The starting design is a 78-residue helical minibinder that lays its first and third helices against the strands and loops of a bacterial YmaF family protein.

Target sequence: MKKRAAKKRQRHVHEFEGSTKLAEEGADRHNHRFAGVTGQAIRQGKSHIHEIDLSHTDFLDHFHNLKKIKTGPAIPVGNGKHVHFVTGTTTLNDEHKHQFNFATLIDRPLV

Starting binder: SIEREAERAEREVVRALRRAERLGYLSDEILDELERRFERFVRELGYYLGNPRVFENYERARYMYLTLKKALEEAKNQ

The predicted pose of the binder on its target:
Amino acid sequence: MKKRAAKKRQRHVHEFEGSTKLAEEGADRHNHRFAGVTGQAIRQGKSHIHEIDLSHTDFLDHFHNLKKIKTGPAIPVGNGKHVHFVTGTTTLNDEHKHQFNFATLIDRPLV
Amino acid sequence: SIEREAERAEREVVRALRRAERLGYLSDEILDELERRFERFVRELGYYLGNPRVFENYERARYMYLTLKKALEEAKNQ
């Protein structure tokens, strides 16, 4: 079997936790909590981003997804580590959406 | 209202984080600003954290700040 030259496999992901902003009014006013892991780094110019696909937030009687959410570019925090800022809007469910803002945890290499 | 004040306080944390994103790194100046803004949030709005509308803004702001503080501490220790 011919051995291909291996490209450097410095792959990483970011864990994250957060909550959405409130939506709805009155007794229906609520938010959702979520946690997850990003996809792999996606090169973007001289930096990179990640994609987030979260299957569901927390729920009582409904939930939302984070679908194809893209992070902002890498924000270095020293010693070769970085985080990403993430903003966006959940999927529509139960006739509403939620906005969110959060930062990821630092990069974790895959083993 | 106190809820609008909490929303404003969280927006200031978000604004500082967006500055770090535009700059392309988290400077000590921005981190100090994030810390001061979060400390101000706690000092001025902490009495109202029993109000869910105030607490939700606090939770997101606290989480962003603590995550960044942890990231910097971990980076320094390696």

Helix 1 covers the target's F85, and the following loop makes a backbone hydrogen bond with target P76. Helix 3 stretches from the target's L22 and R29 to its V77 and N79. All structures and outcomes here are computed predictions, untested by experiment. Each mutant is built on the best design so far, called the parent.

## T67Q

Q: Binder T67, on helix 3, rests against target L105. Does T67Q strengthen binding?

A: No, predicted binding stays about the same. Glutamine keeps the L105 contact, apparently adding little, and the parent stays.

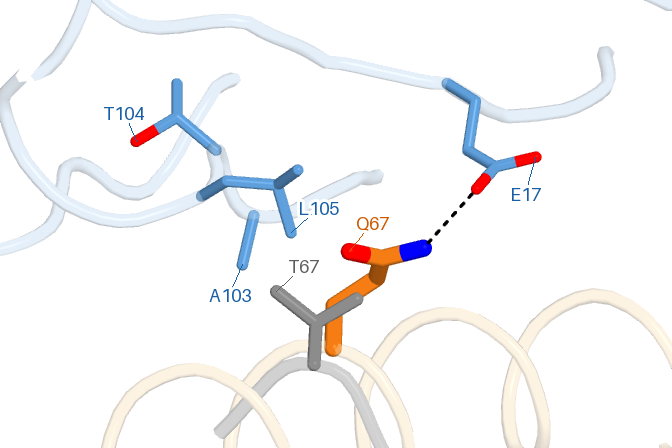
T67Q, with the old side chain gray, the new one orange, and target residues, including A103 and L105, blue. In every panel, a dashed line is a polar contact in that particular model; the text counts only contacts that most of the models share.

## A75S

Q: Near the end of helix 3, A75 touches target V77, G78 and K81 and has a backbone hydrogen bond to N79. What should we expect from A75S?

A: Binding is likely comparable to the parent's, so alanine stays. Serine keeps the N79 and K81 contacts and loses the other two, which gains elsewhere on the helix may offset.

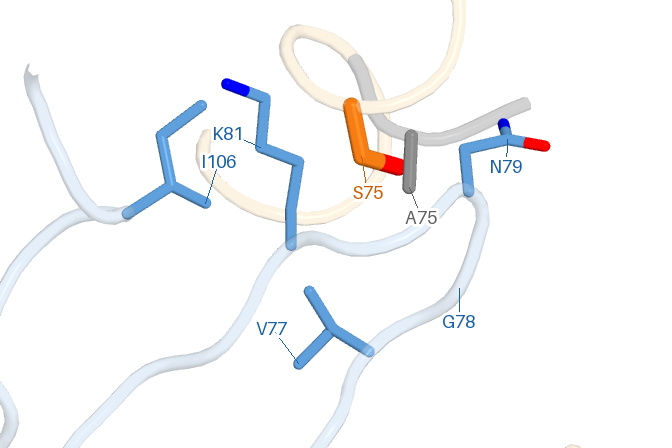
A75S beside target V77, G78, N79 and K81.

## A71Y

Q: A71, on helix 3, only grazes target V77, V83 and I106. How does A71Y look for binding?

A: Unremarkable, with predicted binding unchanged. Tyrosine packs against all three and hydrogen-bonds to the I106 backbone, but binder T67 and E74 lose packing, perhaps cancelling the benefit. The parent stays.

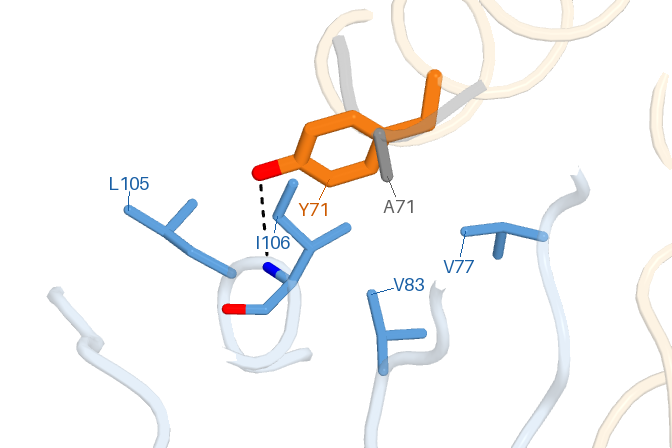
A71Y beside target V77, V83 and I106.

## A71P

Q: Does A71P, at that same lightly touching position, compromise recognition of the target?

A: Yes, predicted recognition suffers, and the mutation is dropped. No reliable bound structure emerges. Proline lacks the backbone NH that a helix needs, so it may distort helix 3.

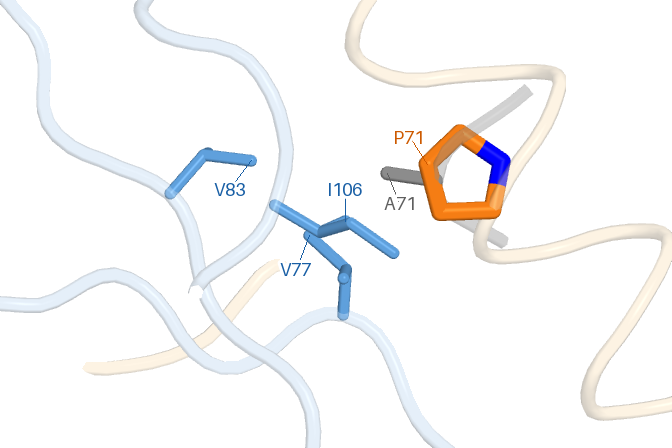
A71P with target V77, V83 and I106.

## E59Q

Q: E59, on helix 3, forms a salt bridge with target R33. Does E59Q strengthen binding?

A: Yes, it strengthens predicted binding, and this mutant becomes the parent. Glutamine itself makes no lasting contact, so the benefit may be indirect: binder E7 now pairs with target R29, and binder R53 hydrogen-bonds to the backbone of target G26.

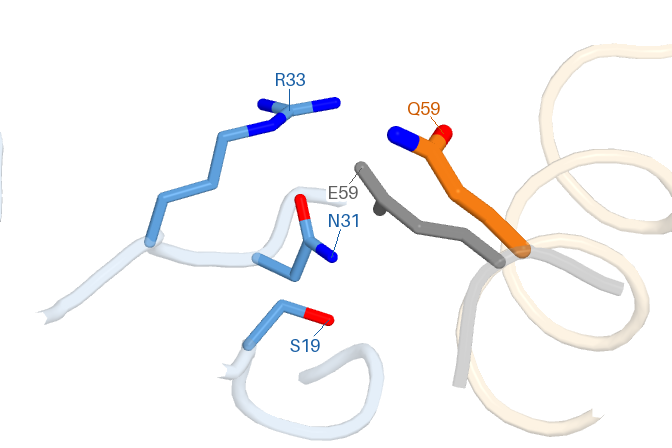
E59Q near target S19, N31 and R33.

## A71W/K76H

Q: On helix 3, A71 brushes target V77, V83 and I106, while K76 just reaches target N79. What is the expected outcome of A71W/K76H?

A: Binding is likely far weaker than the parent's, and both mutations are dropped. There is no dependable bound structure to inspect. Tryptophan might not fit where tyrosine does, but its effect cannot be separated from the histidine's.

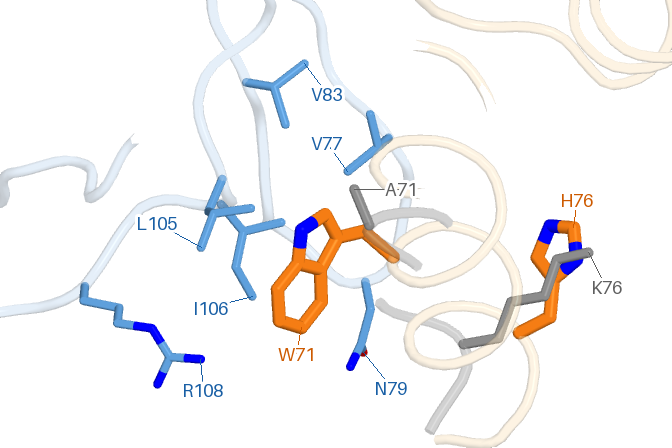
A71W/K76H with target V77, N79, V83 and I106.

## R60Q

Q: R60, on helix 3, lies against target T20 and K21 and hydrogen-bonds to the T20 backbone. How does R60Q look?

A: Neutral, with little change in predicted binding, so arginine stays. Glutamine keeps the T20 bond and adds bonds to target S19, suggesting that an uncharged hydrogen-bond donor can serve here.

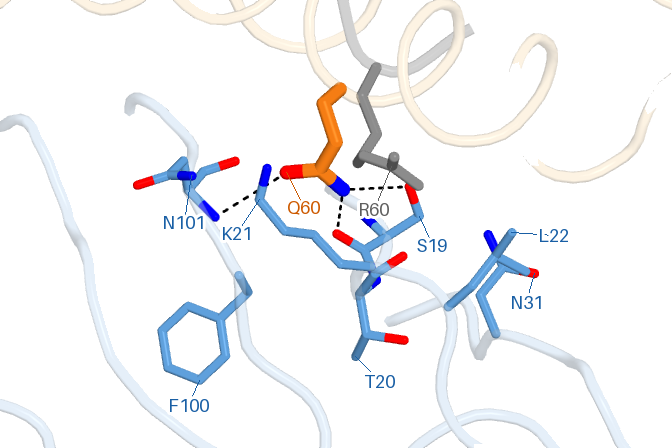
R60Q beside target S19, T20 and K21.

## E21Q/L26Y

Q: E21, on helix 1, touches target P73, I75 and F85. The binder's loop residue L26 touches target V77 and pairs backbones with P76. Does E21Q/L26Y compromise recognition?

A: Yes, modelled recognition is compromised, and the parent stays. Tyrosine adds packing on target I75 and V83, but glutamine loses P73 and binder V14 leaves F85. Helix 1 may be shifting, and either mutation could be responsible.

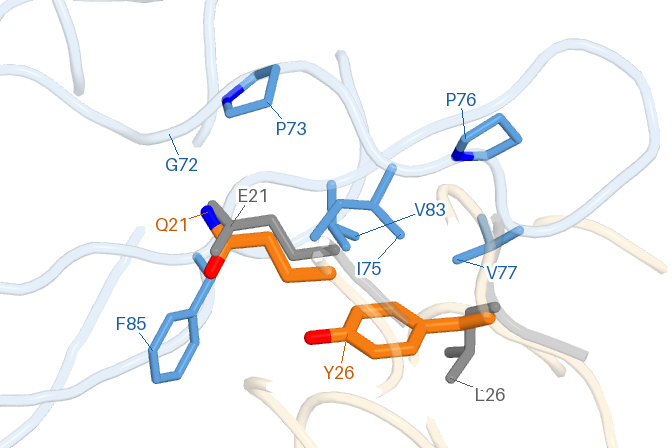
E21Q/L26Y with target P73, I75, P76, V77, V83 and F85.

## L17I

Q: L17, on helix 1, sits against target F85. Does L17I strengthen binding?

A: Yes, computed binding strengthens, making this the new parent. Isoleucine still meets F85, although binder E21 no longer does. Binder M64 and T67 gain contacts with target F102 and A103, so the different branching may help helix 3 settle.

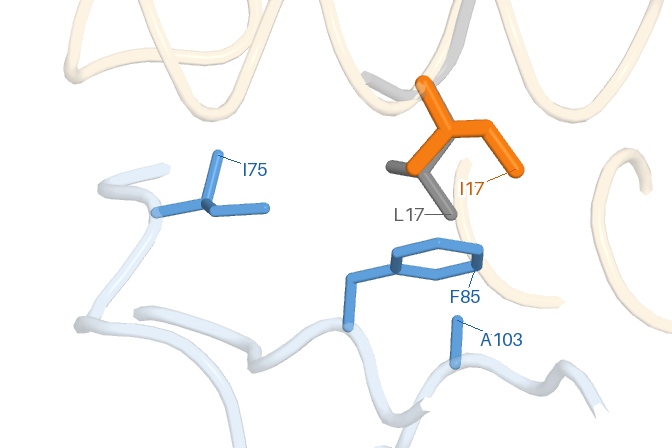
L17I near target I75, F85 and A103.

## Q59E/Y63N

Q: On helix 3, Q59 has no lasting target contact and Y63 only skims target E17. How should Q59E/Y63N compare with the parent?

A: Binding is likely improved, and both mutations carry forward. Glutamate restores the salt bridge with target R33, while asparagine finds no stable partner. Since removing that bridge helped earlier, the contacts offer no simple explanation, and neither mutation can take sole credit.

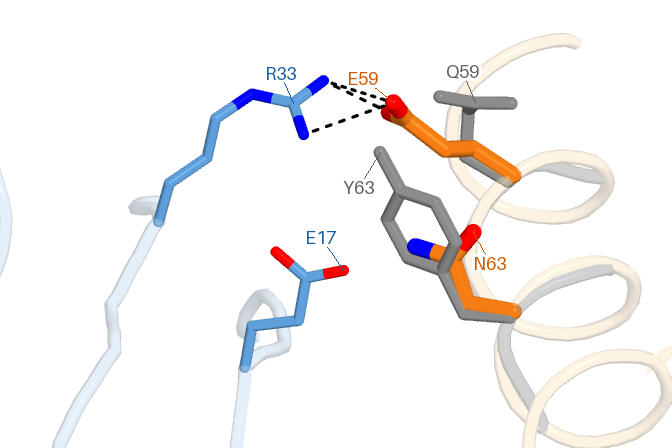
Q59E/Y63N with target E17 and R33.

## R60T

Q: Binder R60 now lies along target S19, T20 and K21, hydrogen-bonding to the first two. How does R60T look for binding?

A: Poor; predicted binding deteriorates, and arginine stays. Threonine hardly reaches those residues and is probably too short to make the bonds.

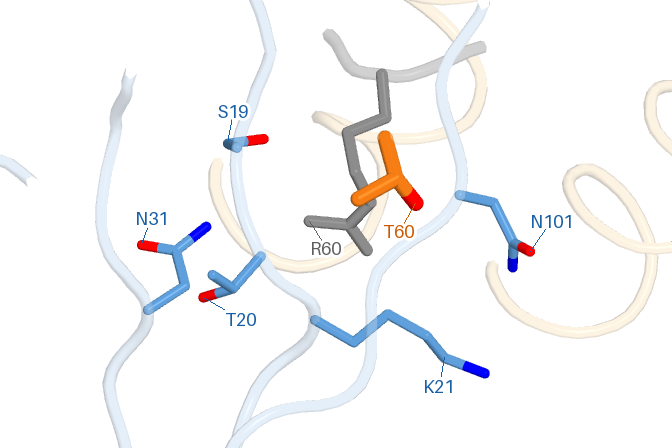
R60T beside target S19, T20 and K21.

## R53D

Q: R53, on helix 3, touches target L22 and R29 and hydrogen-bonds to the G26 backbone. Does R53D compromise recognition?

A: No, predicted recognition is essentially unaffected. Aspartate forms a salt bridge with R29, but the G26 bond goes, as does binder E7's own bridge to R29. It looks like an even trade, and the parent stays.

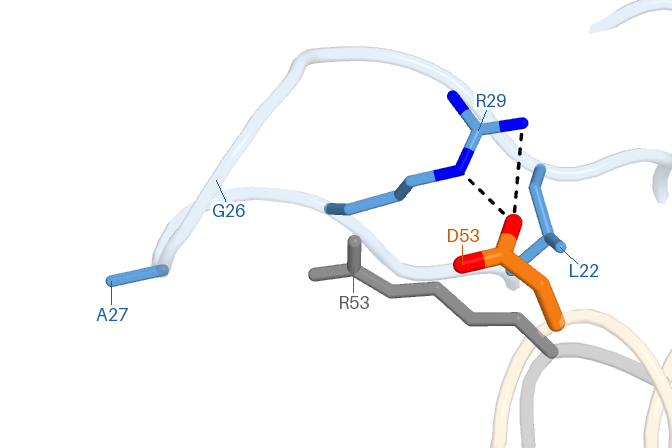
R53D near target L22, G26 and R29.

## V14N

Q: V14, on helix 1, packs against target F85 and N101. Does V14N strengthen binding?

A: No, predicted binding gets weaker, so valine stays. Asparagine only grazes N101, and both it and binder R18 lose touch with F85. A polar amide probably suits this aromatic surface less well.

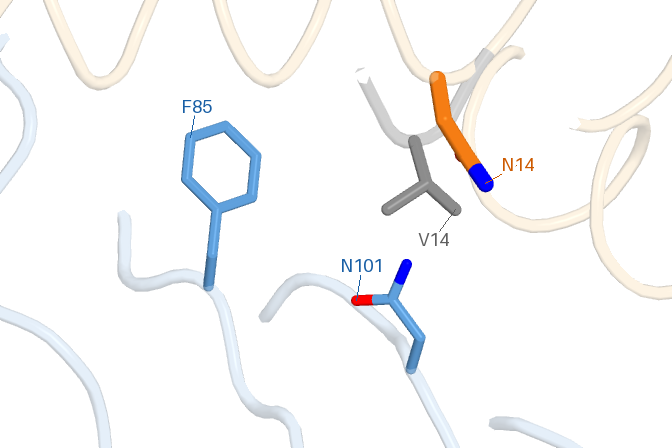
V14N beside target F85 and N101.

## R60M

Q: R60M replaces the binder arginine that bonds to target S19 and T20. What outcome is expected?

A: Binding is likely much impaired, and the parent stays. Methionine is long but cannot donate those hydrogen bonds, and it merely brushes target N101. Binder E7 and R53 also lose their links to target R29 and G26, which may deepen the drop.

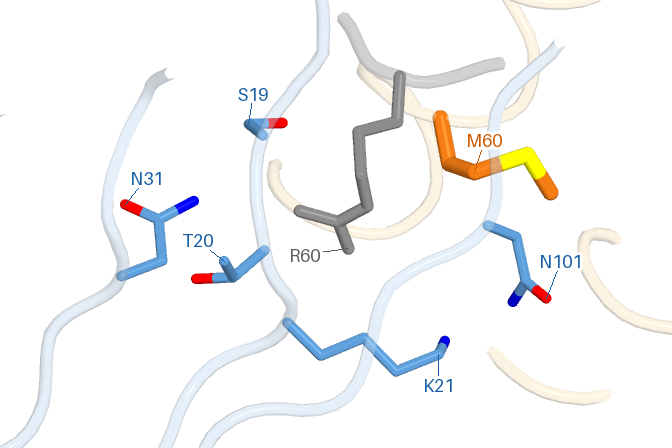
R60M with target S19, T20, K21 and N101.

## R60A

Q: How does R60A look, trimming that same partner of target S19, T20 and K21 to a methyl group?

A: Unfavorable; modelled binding weakens, and the mutation is dropped. Alanine scarcely touches S19 and T20, again suggesting that the hydrogen bonds matter.

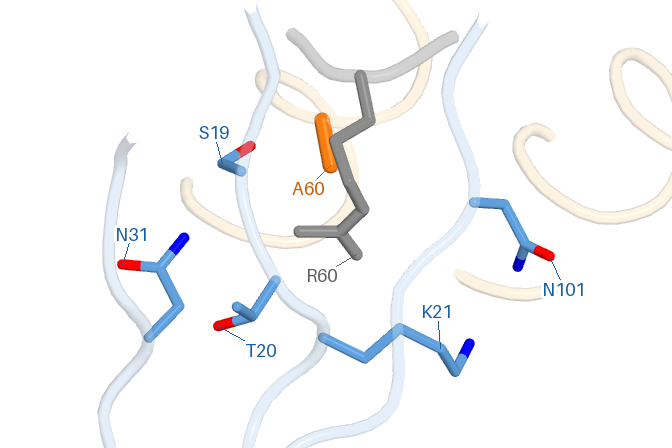
R60A near target S19, T20 and K21.

## L68M

Q: L68, on helix 3, rests on target V83 and A103. Does L68M compromise recognition?

A: No, computed recognition is about the same. Methionine keeps both contacts, so either nonpolar side chain seems to fit. Leucine stays.

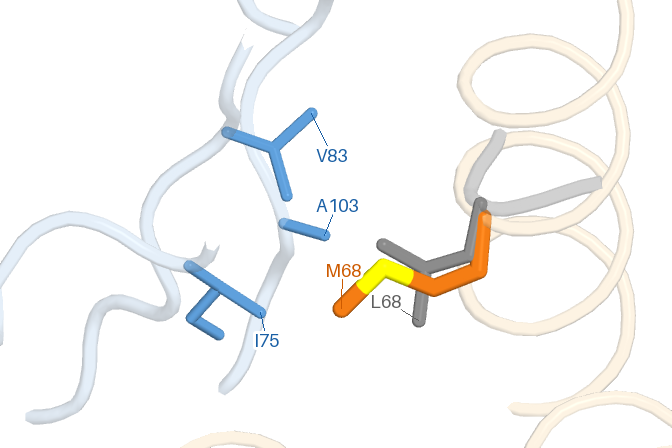
L68M beside target I75, V83 and A103.

## E21R

Q: Binder E21 now touches target P73 and I75. Does E21R strengthen binding?

A: No, predicted binding hardly moves, and the parent stays. Arginine makes only glancing contact with target G72, P73, I75 and F85, and charge appears to matter little here.

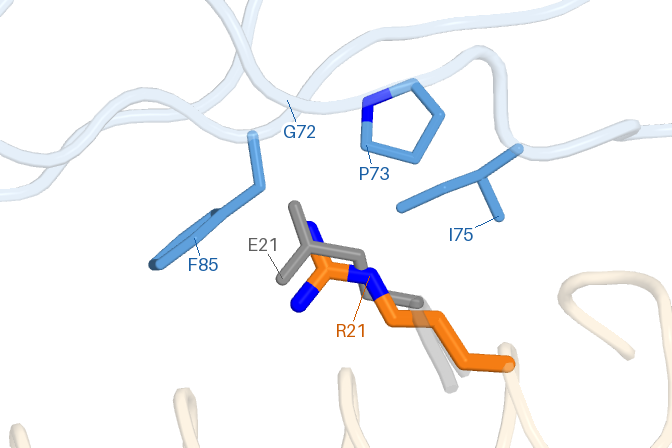
E21R with target G72, P73, I75 and F85.

## What this target wants

The best design is the Q59E/Y63N mutant, predicted to bind far better than the start. With position 59 back to glutamate, its net change is L17I/Y63N.

Final binder: SIEREAERAEREVVRAIRRAERLGYLSDEILDELERRFERFVRELGYYLGNPRVFENYERARNMYLTLKKALEEAKNQ

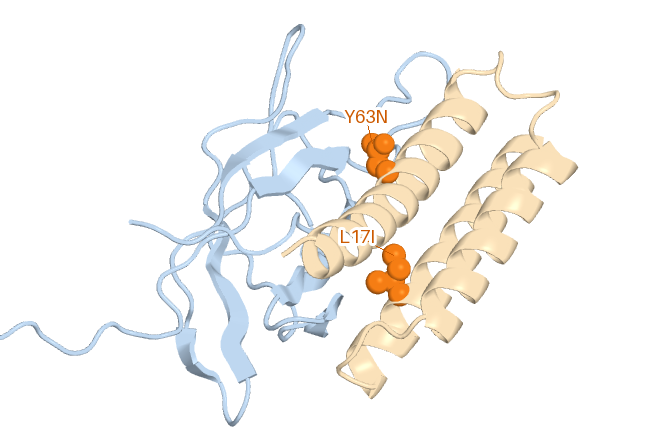
The final complex, with the target pale blue, the binder pale orange, and side chains that differ from the start as orange spheres.

The predictions favor branched, nonpolar side chains against target F85, with valine at binder position 14 and isoleucine at 17. At binder position 60 they favor a hydrogen-bond donor long enough to reach target S19 and T20, either arginine or glutamine. Leucine or methionine at 68 covers target V83 and A103, and glutamate at 59, facing target R33, does well in combination with asparagine at 63.

They argue against asparagine at binder position 14, short or nonpolar residues at 60, proline at 71, and the pairs A71W/K76H and E21Q/L26Y. An added contact or salt bridge may bring no predicted gain when another is lost, so each mutation is best judged across the whole interface.